Student: The target is a WWE domain-containing protein from Mucorineae, possibly just one domain of it: MAIQWVYANGSIWTIFDKNTQQQIEALWSKHTSGWIQSSSFRGPVFVDTTQMVLIADGYSCAIARRTT

The starting binder is a nanobody, numbered sequentially along its chain: QVQLVESGGGLVQAGGSLRLSCAASGSTSSIHDMGWYRQAPGKQRDFLAVIERDGSTMYADSVKGRFTISRDNAKNTAYLQMNSLKVEDTAVYYCAALARLPRYKLYWGQGTQVTVSS

Folding the sequences together gives this model.
């Protein structure tokens, strides 16, 4: 059973790169929120694992954890 | 409900140093993290540094080793020490605060101009 992290990109879910997924999984498993550096974005973003959202400069988007 | 006021900007020669300050007011007990961004003319706003309540920091690669973020939690103030300044550091510098009211949101200051002359 594999874990996959995705974010809302308009009307579709887009899969994060592996490094970003590992960082989000570490936050989620510790029940914490925090800043991560992600190659999917221009710079660091804040991941809120309580509300399952990602906050960047100028926008926010939903994130989800799914089993593949 | 969070207001941020930057200070310490100005004109400096290349190789010089400046220290920026950012004082927060309003719902300051809701502030988790404070940070600095900058925007050069015609460019998008770029992340520089963030400091968490516990003192943990993260820096953009372009400023690592030259810039140091710090905070005084009792004063709700963040600082950016900028050393070895280059002409390409010329920008408006913005303070940001990540606060939960009731959801996490980034709050922004008005900006302070930093101009580095050769």
């Amino acid at each position: 059973m594999a874990i996959q992290w995705v974010y809302a990109n308009g009307s579709i879910w887009t899969i994060f790169d592996k490094n970003t997924q590992q960082q989000i999984e570490a936050l989620w498993s510790k029940h914490t929120s925090g800043w991560i550096q992600s190659s999917s974005f221009r710079g660091p973003v804040f991941v809120d694992t309580t509300q399952m959202v990602l906050i960047a400069d100028g926008y926010s988007c939903a994130i989800a954890r799914r089993t593949t | 409900q969070v207001q941020l006021v930057e200070s310490g900007g100005g004109l400096v020669q290349a190789g010089g140093s400046l220290r920026l300050s950012c004082a927060a007011s309003g719902s300051t007990s809701s502030i988790h993290d404070m940070g600095w961004y900058r925007q050069a003319p015609g460019k998008q706003r770029d992340f520089l540094a963030v400091i968490e309540r516990d003192g943990s920091t993260m820096y953009a690669d372009s400023v690592k080793g030259r810039f140091t973020i710090s905070r005084d939690n009792a004063k709700n103030t963040a600082y950016l020490q900028m050393n070895s300044l280059k002409v390409e550091d010329t920008a408006v510098y913005y303070c940001a605060a990540l606060a939960r009211l009731p959801r996490y949101k980034l709050y922004w200051g008005q900006g302070t101009q930093v101009t580095v002359s050769s």

Where does it sit?

Tutor: On target strands carrying Trp35, Phe46, Asp48 and Ile55, and loops carrying Arg42, Pro44, Gln51 and Asp57. The structures are predictions, and every effect on binding is a computational judgment of the modelled interface, not a measurement. Each candidate is compared with the parent, the best design so far.

Student: The binder's Tyr104, in CDR3, rests against the target's Phe46, Asp48 and Ile55. What about phenylalanine in its place?

Tutor: It is predicted to be harmless. The ring keeps the same neighbors, so the hydroxyl seems dispensable here. The parent stays.

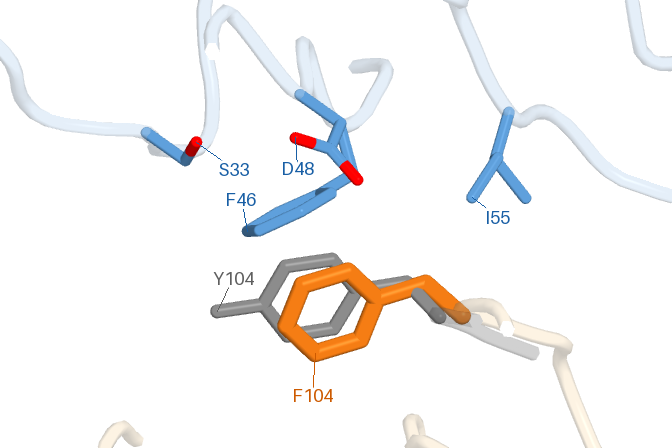
Phenylalanine in place of Tyr104 near Phe46, Asp48 and Ile55, with the old side chain gray, the new one orange and target residues blue. In every panel, a dashed line is a polar contact in that particular model; some don't hold up in repeat predictions, and the text doesn't count them.

Student: And aspartate in place of CDR3's Arg100, which grazes the target's Thr50 and Gln51?

Tutor: That comes out far behind in the prediction, with no reliable pose. An acid may be unwelcome near the target's Asp48.

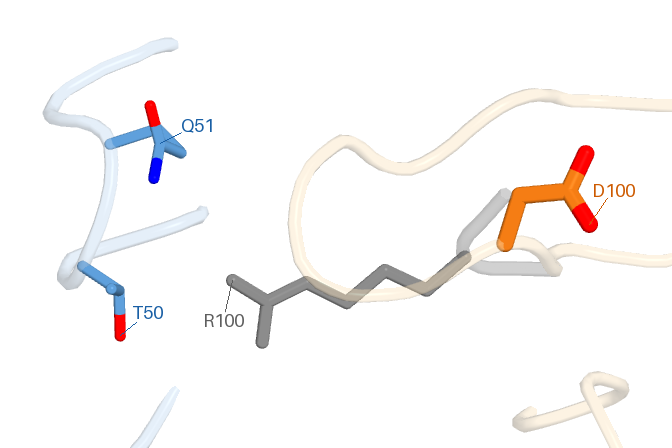
Aspartate in place of Arg100, overlaid on the parent's pose, with Thr50 and Gln51.

Student: Met58, in CDR2, lies against the target's Trp35 and Pro44. Could it be phenylalanine?

Tutor: The modelled interface deteriorates. The ring meets Gln37 and Pro44 but leaves Trp35, and the binder's Arg45 loses its backbone hydrogen bond to the target's Arg42. Flexible methionine probably fits better.

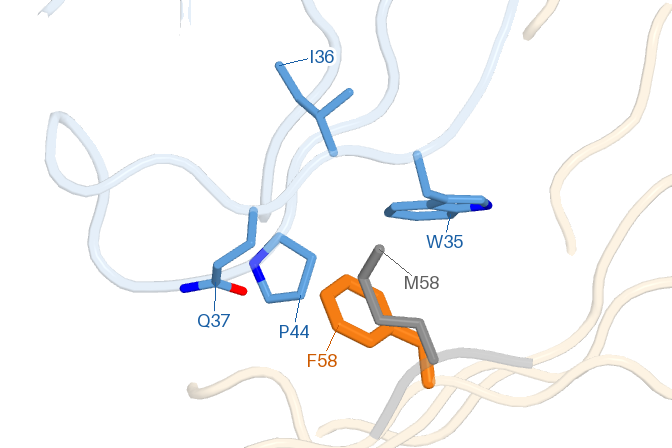
Phenylalanine in place of Met58, with Trp35, Gln37 and Pro44.

Student: Suppose that replacement comes with leucine in place of Tyr104, the ring beside the target's Phe46.

Tutor: Predicted binding is greatly reduced, and no trustworthy pose emerges. Phe58 alone costs less, suggesting that losing the ring at 104 adds damage.

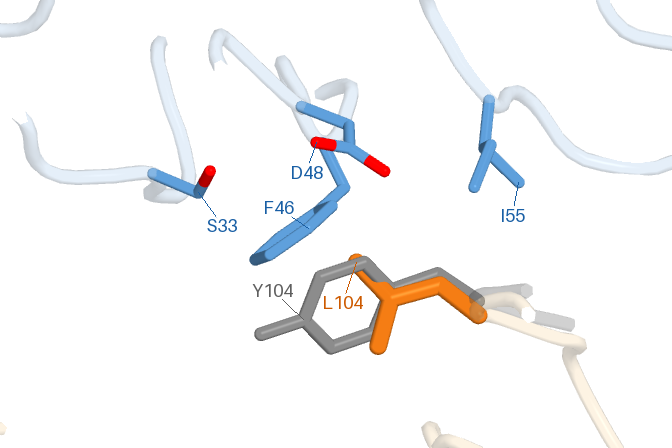
Leucine in place of Tyr104, overlaid on the parent's pose, with Phe46, Asp48 and Ile55.

Student: CDR1's Asp33 hydrogen-bonds to the target's Trp35, which CDR2's Val50 also touches. What of lysine in place of Asp33 with glutamate in place of Val50?

Tutor: The pair is computed to be very unfavorable, leaving the pose uncertain. Removing a hydrogen-bond acceptor could hurt, as could putting charge against the indole; the two cannot be separated.

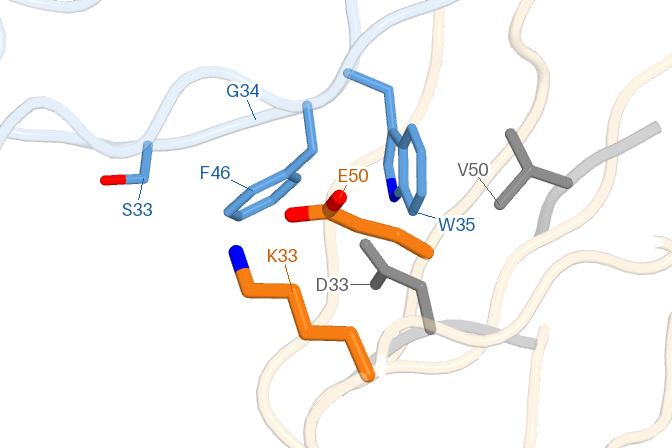
Lysine in place of Asp33 and glutamate in place of Val50, with Trp35 and Phe46.

Student: How about leucine in place of CDR3's Lys105, which only brushes the target's Ile55?

Tutor: It falls far behind in the prediction, without a dependable pose. So faint a contact does not explain that.

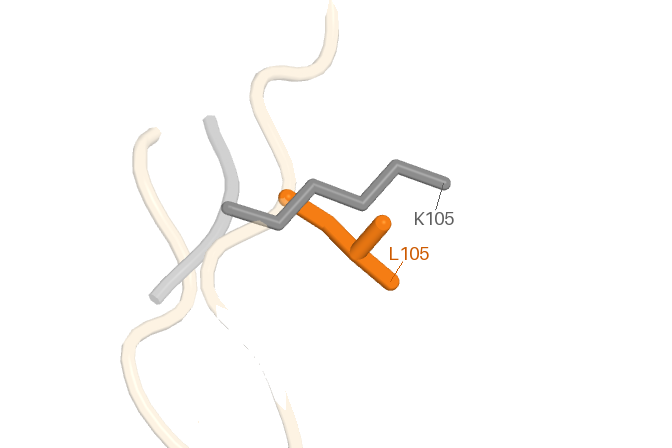
Leucine in place of Lys105, with no target residue close enough to draw.

Student: What about phenylalanine in place of both Val50, on the target's Trp35, and Tyr104, on its Phe46?

Tutor: The modelled interface deteriorates badly, with no convincing placement. Since Phe104 alone is tolerated, suspicion falls on Phe50, perhaps too bulky beside Trp35.

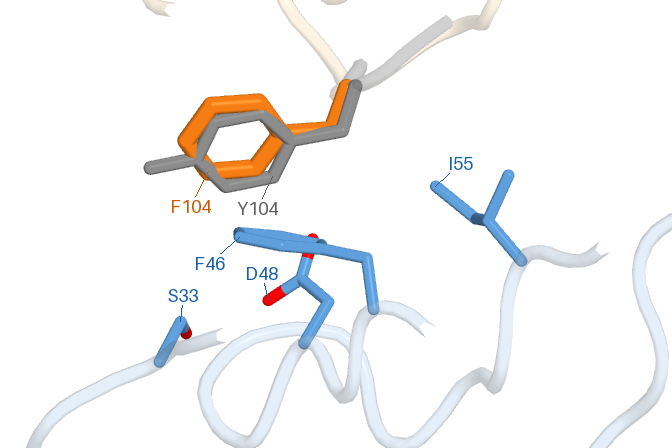
Phenylalanine in place of Tyr104, with Phe46, Asp48 and Ile55.

Student: Take lysine in place of Arg100, at the edge of the target's Gln51, and methionine in place of CDR3's Leu106, which touches its Ile55.

Tutor: This candidate comes out ahead in the prediction and becomes the parent. Met106 reaches Trp35 and Gly58, while Lys100 skims Asp48 and Gln51. The binder's Phe47 and Glu52 also meet Trp35, and its His32 meets Phe46, though Arg103 loses a hydrogen bond to Gln51. Fuller coverage of Trp35 may help, but neither replacement can be credited alone.

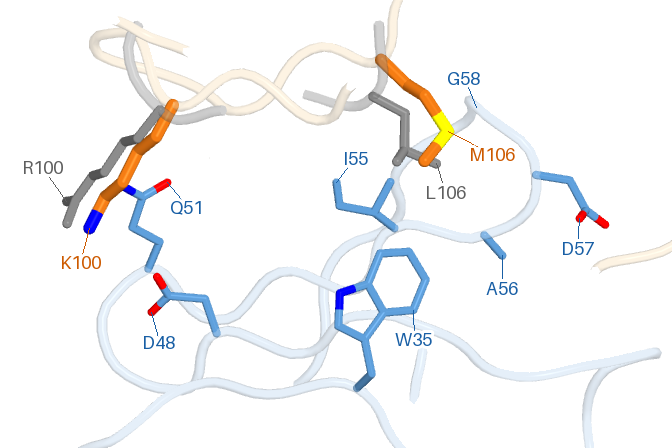
Methionine in place of Leu106 and lysine in place of Arg100, with Trp35, Asp48, Gln51 and Gly58.

Student: Pro102, in CDR3, hardly reaches the target's Gln51. What does arginine do there?

Tutor: Predicted binding is essentially unchanged, so the parent stays. The arginine finds no lasting partner and probably faces solvent.

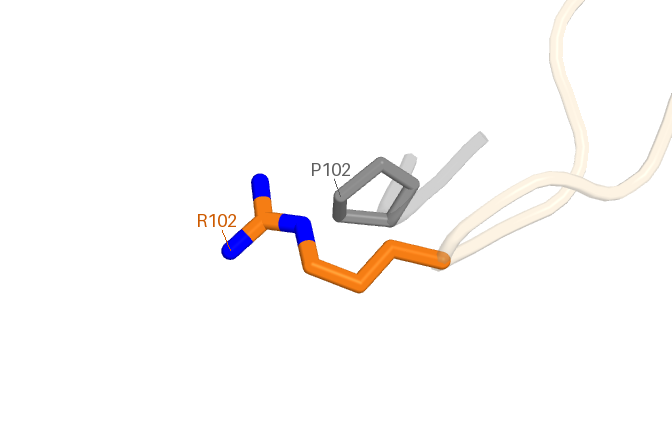
Arginine in place of Pro102, with no target residue close enough to draw.

Student: And glutamate in place of CDR3's Leu98, which nestles against the target's Phe46 and Ile55?

Tutor: That is predicted to be very harmful, and no clear pose remains. Burying a carboxylate among nonpolar side chains is the likely cost.

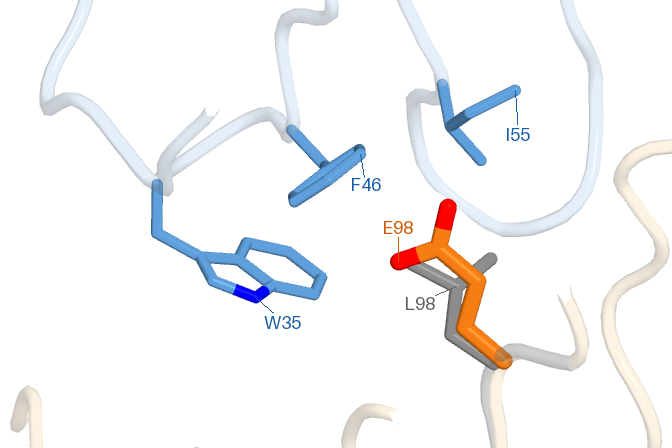
Glutamate in place of Leu98, overlaid on the parent's pose, with Trp35, Phe46 and Ile55.

Student: What about valine in place of that leucine, plus lysine in place of CDR3's Arg103, now just grazing the target's Gln51?

Tutor: The pair comes out behind in the prediction. Val98 touches Trp35 and Phe46 but not Ile55, and Lys103 leans on Gln51. The binder's Tyr104 loses a hydrogen bond it makes to Asp48 in this parent. Shorter valine may shift the loop, though either replacement could be responsible.

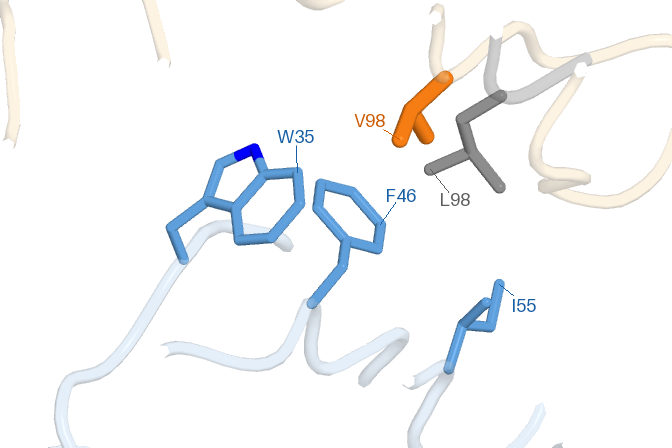
Valine in place of Leu98, with Trp35, Phe46 and Ile55.

Student: Besides that bond, Tyr104 now lies across the target's Phe46, Gln51, Val53 and Ile55. What if leucine replaces it, with nothing else changed?

Tutor: Predicted binding drops sharply. Leucine keeps Phe46 and Ile55 but loses Asp48, Gln51 and Val53. Given phenylalanine's earlier result, the broad ring probably matters more than the hydroxyl.

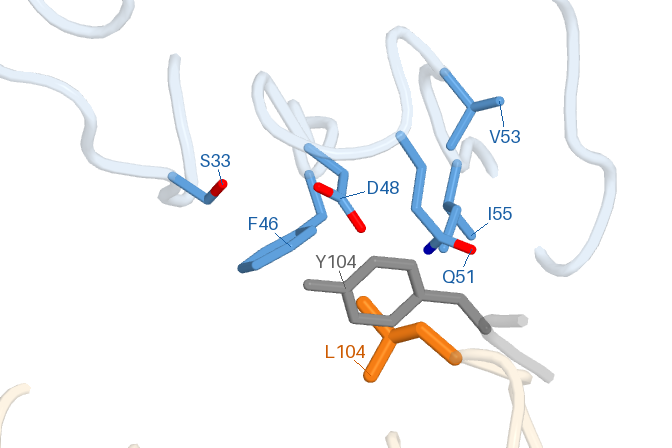
Leucine in place of Tyr104, with Phe46, Asp48, Gln51, Val53 and Ile55.

Student: Asp33 both touches and hydrogen-bonds to the target's Trp35. Can glutamate stand in?

Tutor: It is computed to be strongly unfavorable, with no settled pose. The charge is the same, so the extra methylene presumably misplaces the carboxylate.

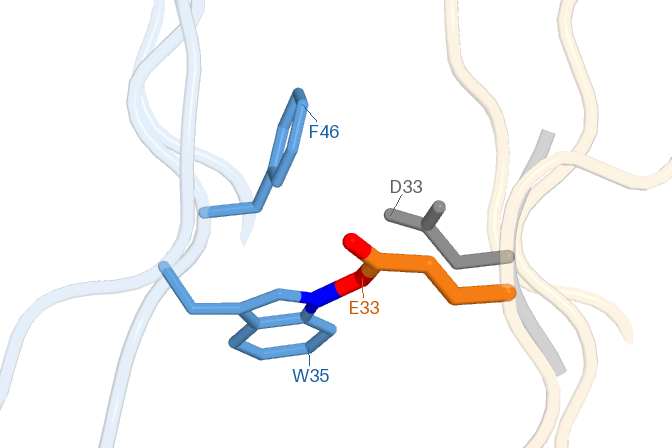
Glutamate in place of Asp33, with Trp35 and Phe46.

Student: And proline in place of Arg103, with its faint touch on the target's Gln51?

Tutor: The modelled interface deteriorates greatly. Pro103 makes no stable contact, and although the binder's Pro102 meets Gln51, its Leu98 leaves Ile55 and its His32 leaves Phe46. Proline's constrained backbone may distort CDR3.

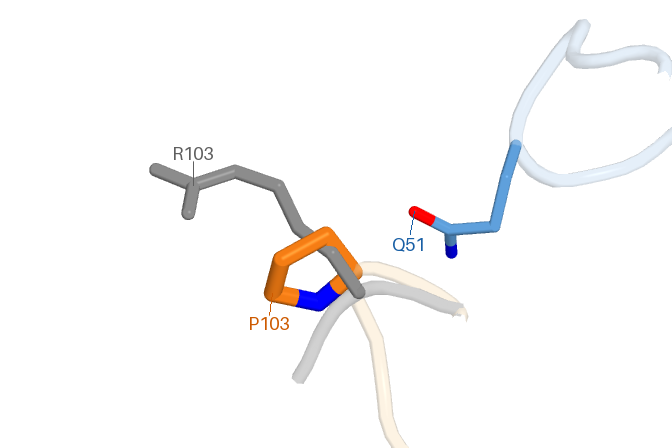
Proline in place of Arg103, with Gln51.

Student: What about asparagine in place of Met106, which sits on the target's Trp35 and Gly58?

Tutor: Predicted binding is reduced. Asparagine leaves Trp35 and only skirts Ile55 and Gly58, while the binder's Tyr104 loses its bond to Asp48. A short polar side chain seems ill suited to this nonpolar patch.

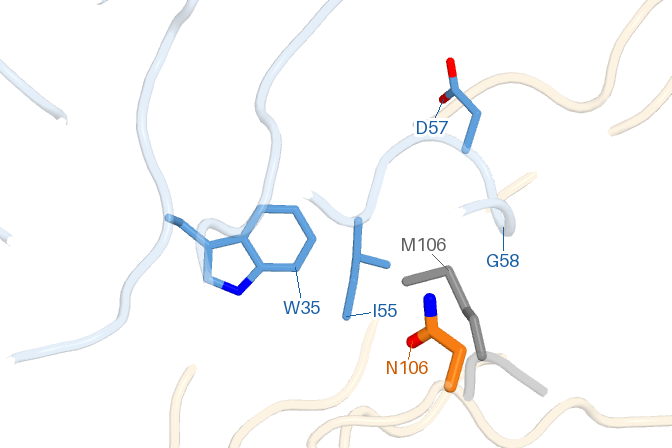
Asparagine in place of Met106, with Trp35, Ile55 and Gly58.

Student: And lysine in place of Arg103 by itself, next to the target's Gln51?

Tutor: That is computed to be neutral, and the parent stays. Lysine brushes Gln51 just as arginine does, which points to Val98 as the trouble in the earlier pair.

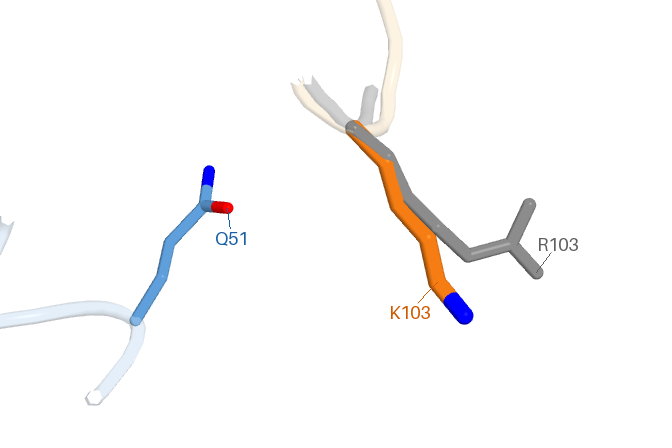
Lysine in place of Arg103, with Gln51.

Student: Glu52, in CDR2, rests on the target's Trp35. What happens with lysine there?

Tutor: It is predicted to be helpful, and this becomes the parent. Lys52 itself scarcely meets Trp35. Elsewhere the binder's Tyr37, Arg103 and Met106 gain contact with Asp57, Gln51 and Ile55 respectively, while its His32 and Phe47 leave Phe46 and Trp35. Removing an acid near the binder's own Asp33 might help, but the contacts give no clear reason.

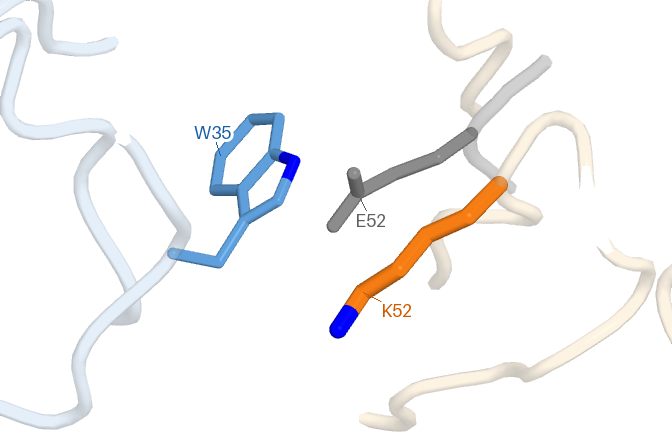
Lysine in place of Glu52, with Trp35.

Student: What about leucine in place of Val50, also against the target's Trp35?

Tutor: The modelled interface improves, so this replacement is carried forward. Leucine keeps the same partner and probably fills the space more snugly, without phenylalanine's rigid bulk or glutamate's charge.

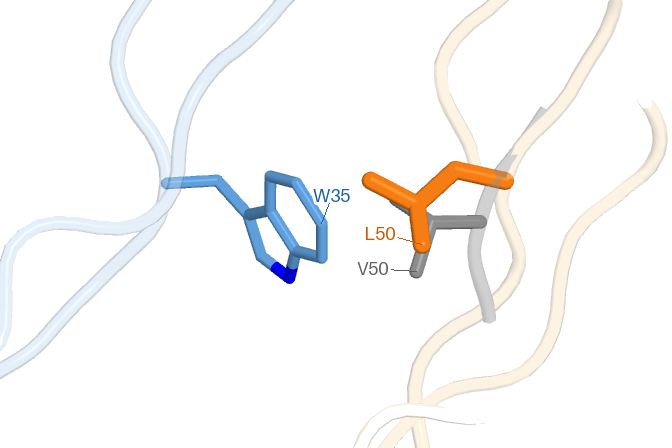
Leucine in place of Val50, with Trp35.

Student: And glycine in place of CDR2's Arg53, which has no consistent target contact?

Tutor: Predicted binding is about the same, and the parent stays. Glycine finds no partner either, though the binder's Lys52 settles onto Trp35. This side chain appears dispensable.

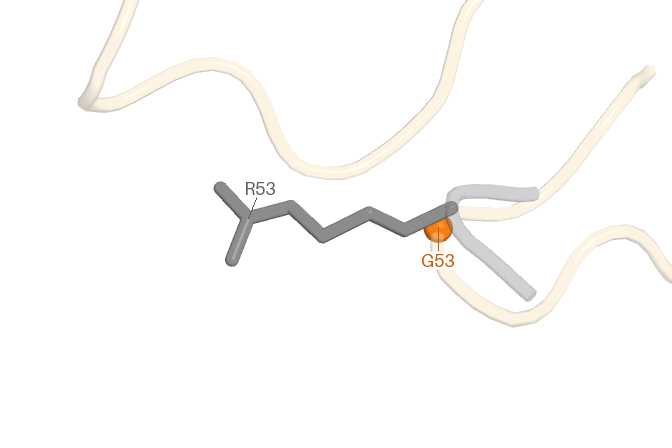
Glycine in place of Arg53, with no target residue close enough to draw.

Student: Which design is best overall?

Tutor: The one carrying Leu50, Lys52, Lys100 and Met106. It comes out far ahead of the start in the prediction, although its modelled interface is only moderately confident: QVQLVESGGGLVQAGGSLRLSCAASGSTSSIHDMGWYRQAPGKQRDFLALIKRDGSTMYADSVKGRFTISRDNAKNTAYLQMNSLKVEDTAVYYCAALAKLPRYKMYWGQGTQVTVSS

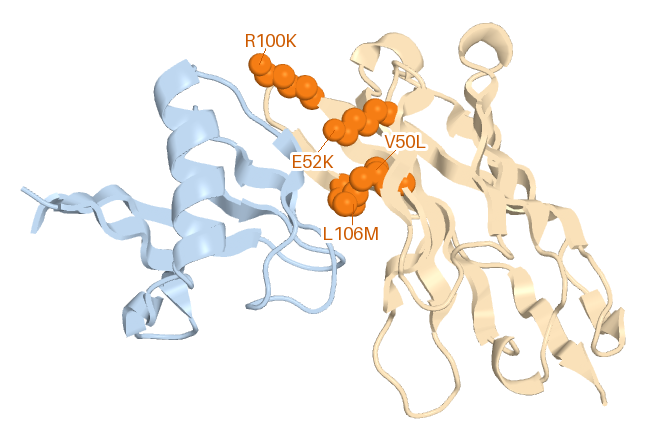
The final complex, with the target pale blue, the binder pale orange and side chains that differ from the start as orange spheres.

Student: So what does this target want from a binder?

Tutor: The predictions favor surrounding its Trp35 and Phe46 with well-fitted nonpolar side chains: leucine at binder positions 50 and 98, methionine at 106 and an aromatic ring at 104. They also favor short Asp33 hydrogen-bonding to Trp35, flexible Met58 by Pro44, and lysine at 52, 100 and 105.

The framework contributes too, though no replacement probes it. The binder's Gln44, Arg45 and Asp46 hold the target's Arg42 through hydrogen bonds and a salt bridge, its Phe47 covers Pro44, and its Tyr37 and Trp108 flank Asp57.

Binder positions 53 and 102 look tolerant, and 103 accepts arginine or lysine. The predictions argue against acids at 98 or 100, a longer acid at 33, phenylalanine at 58 and probably 50, proline at 103, leucine at 104 or 105, and asparagine at 106.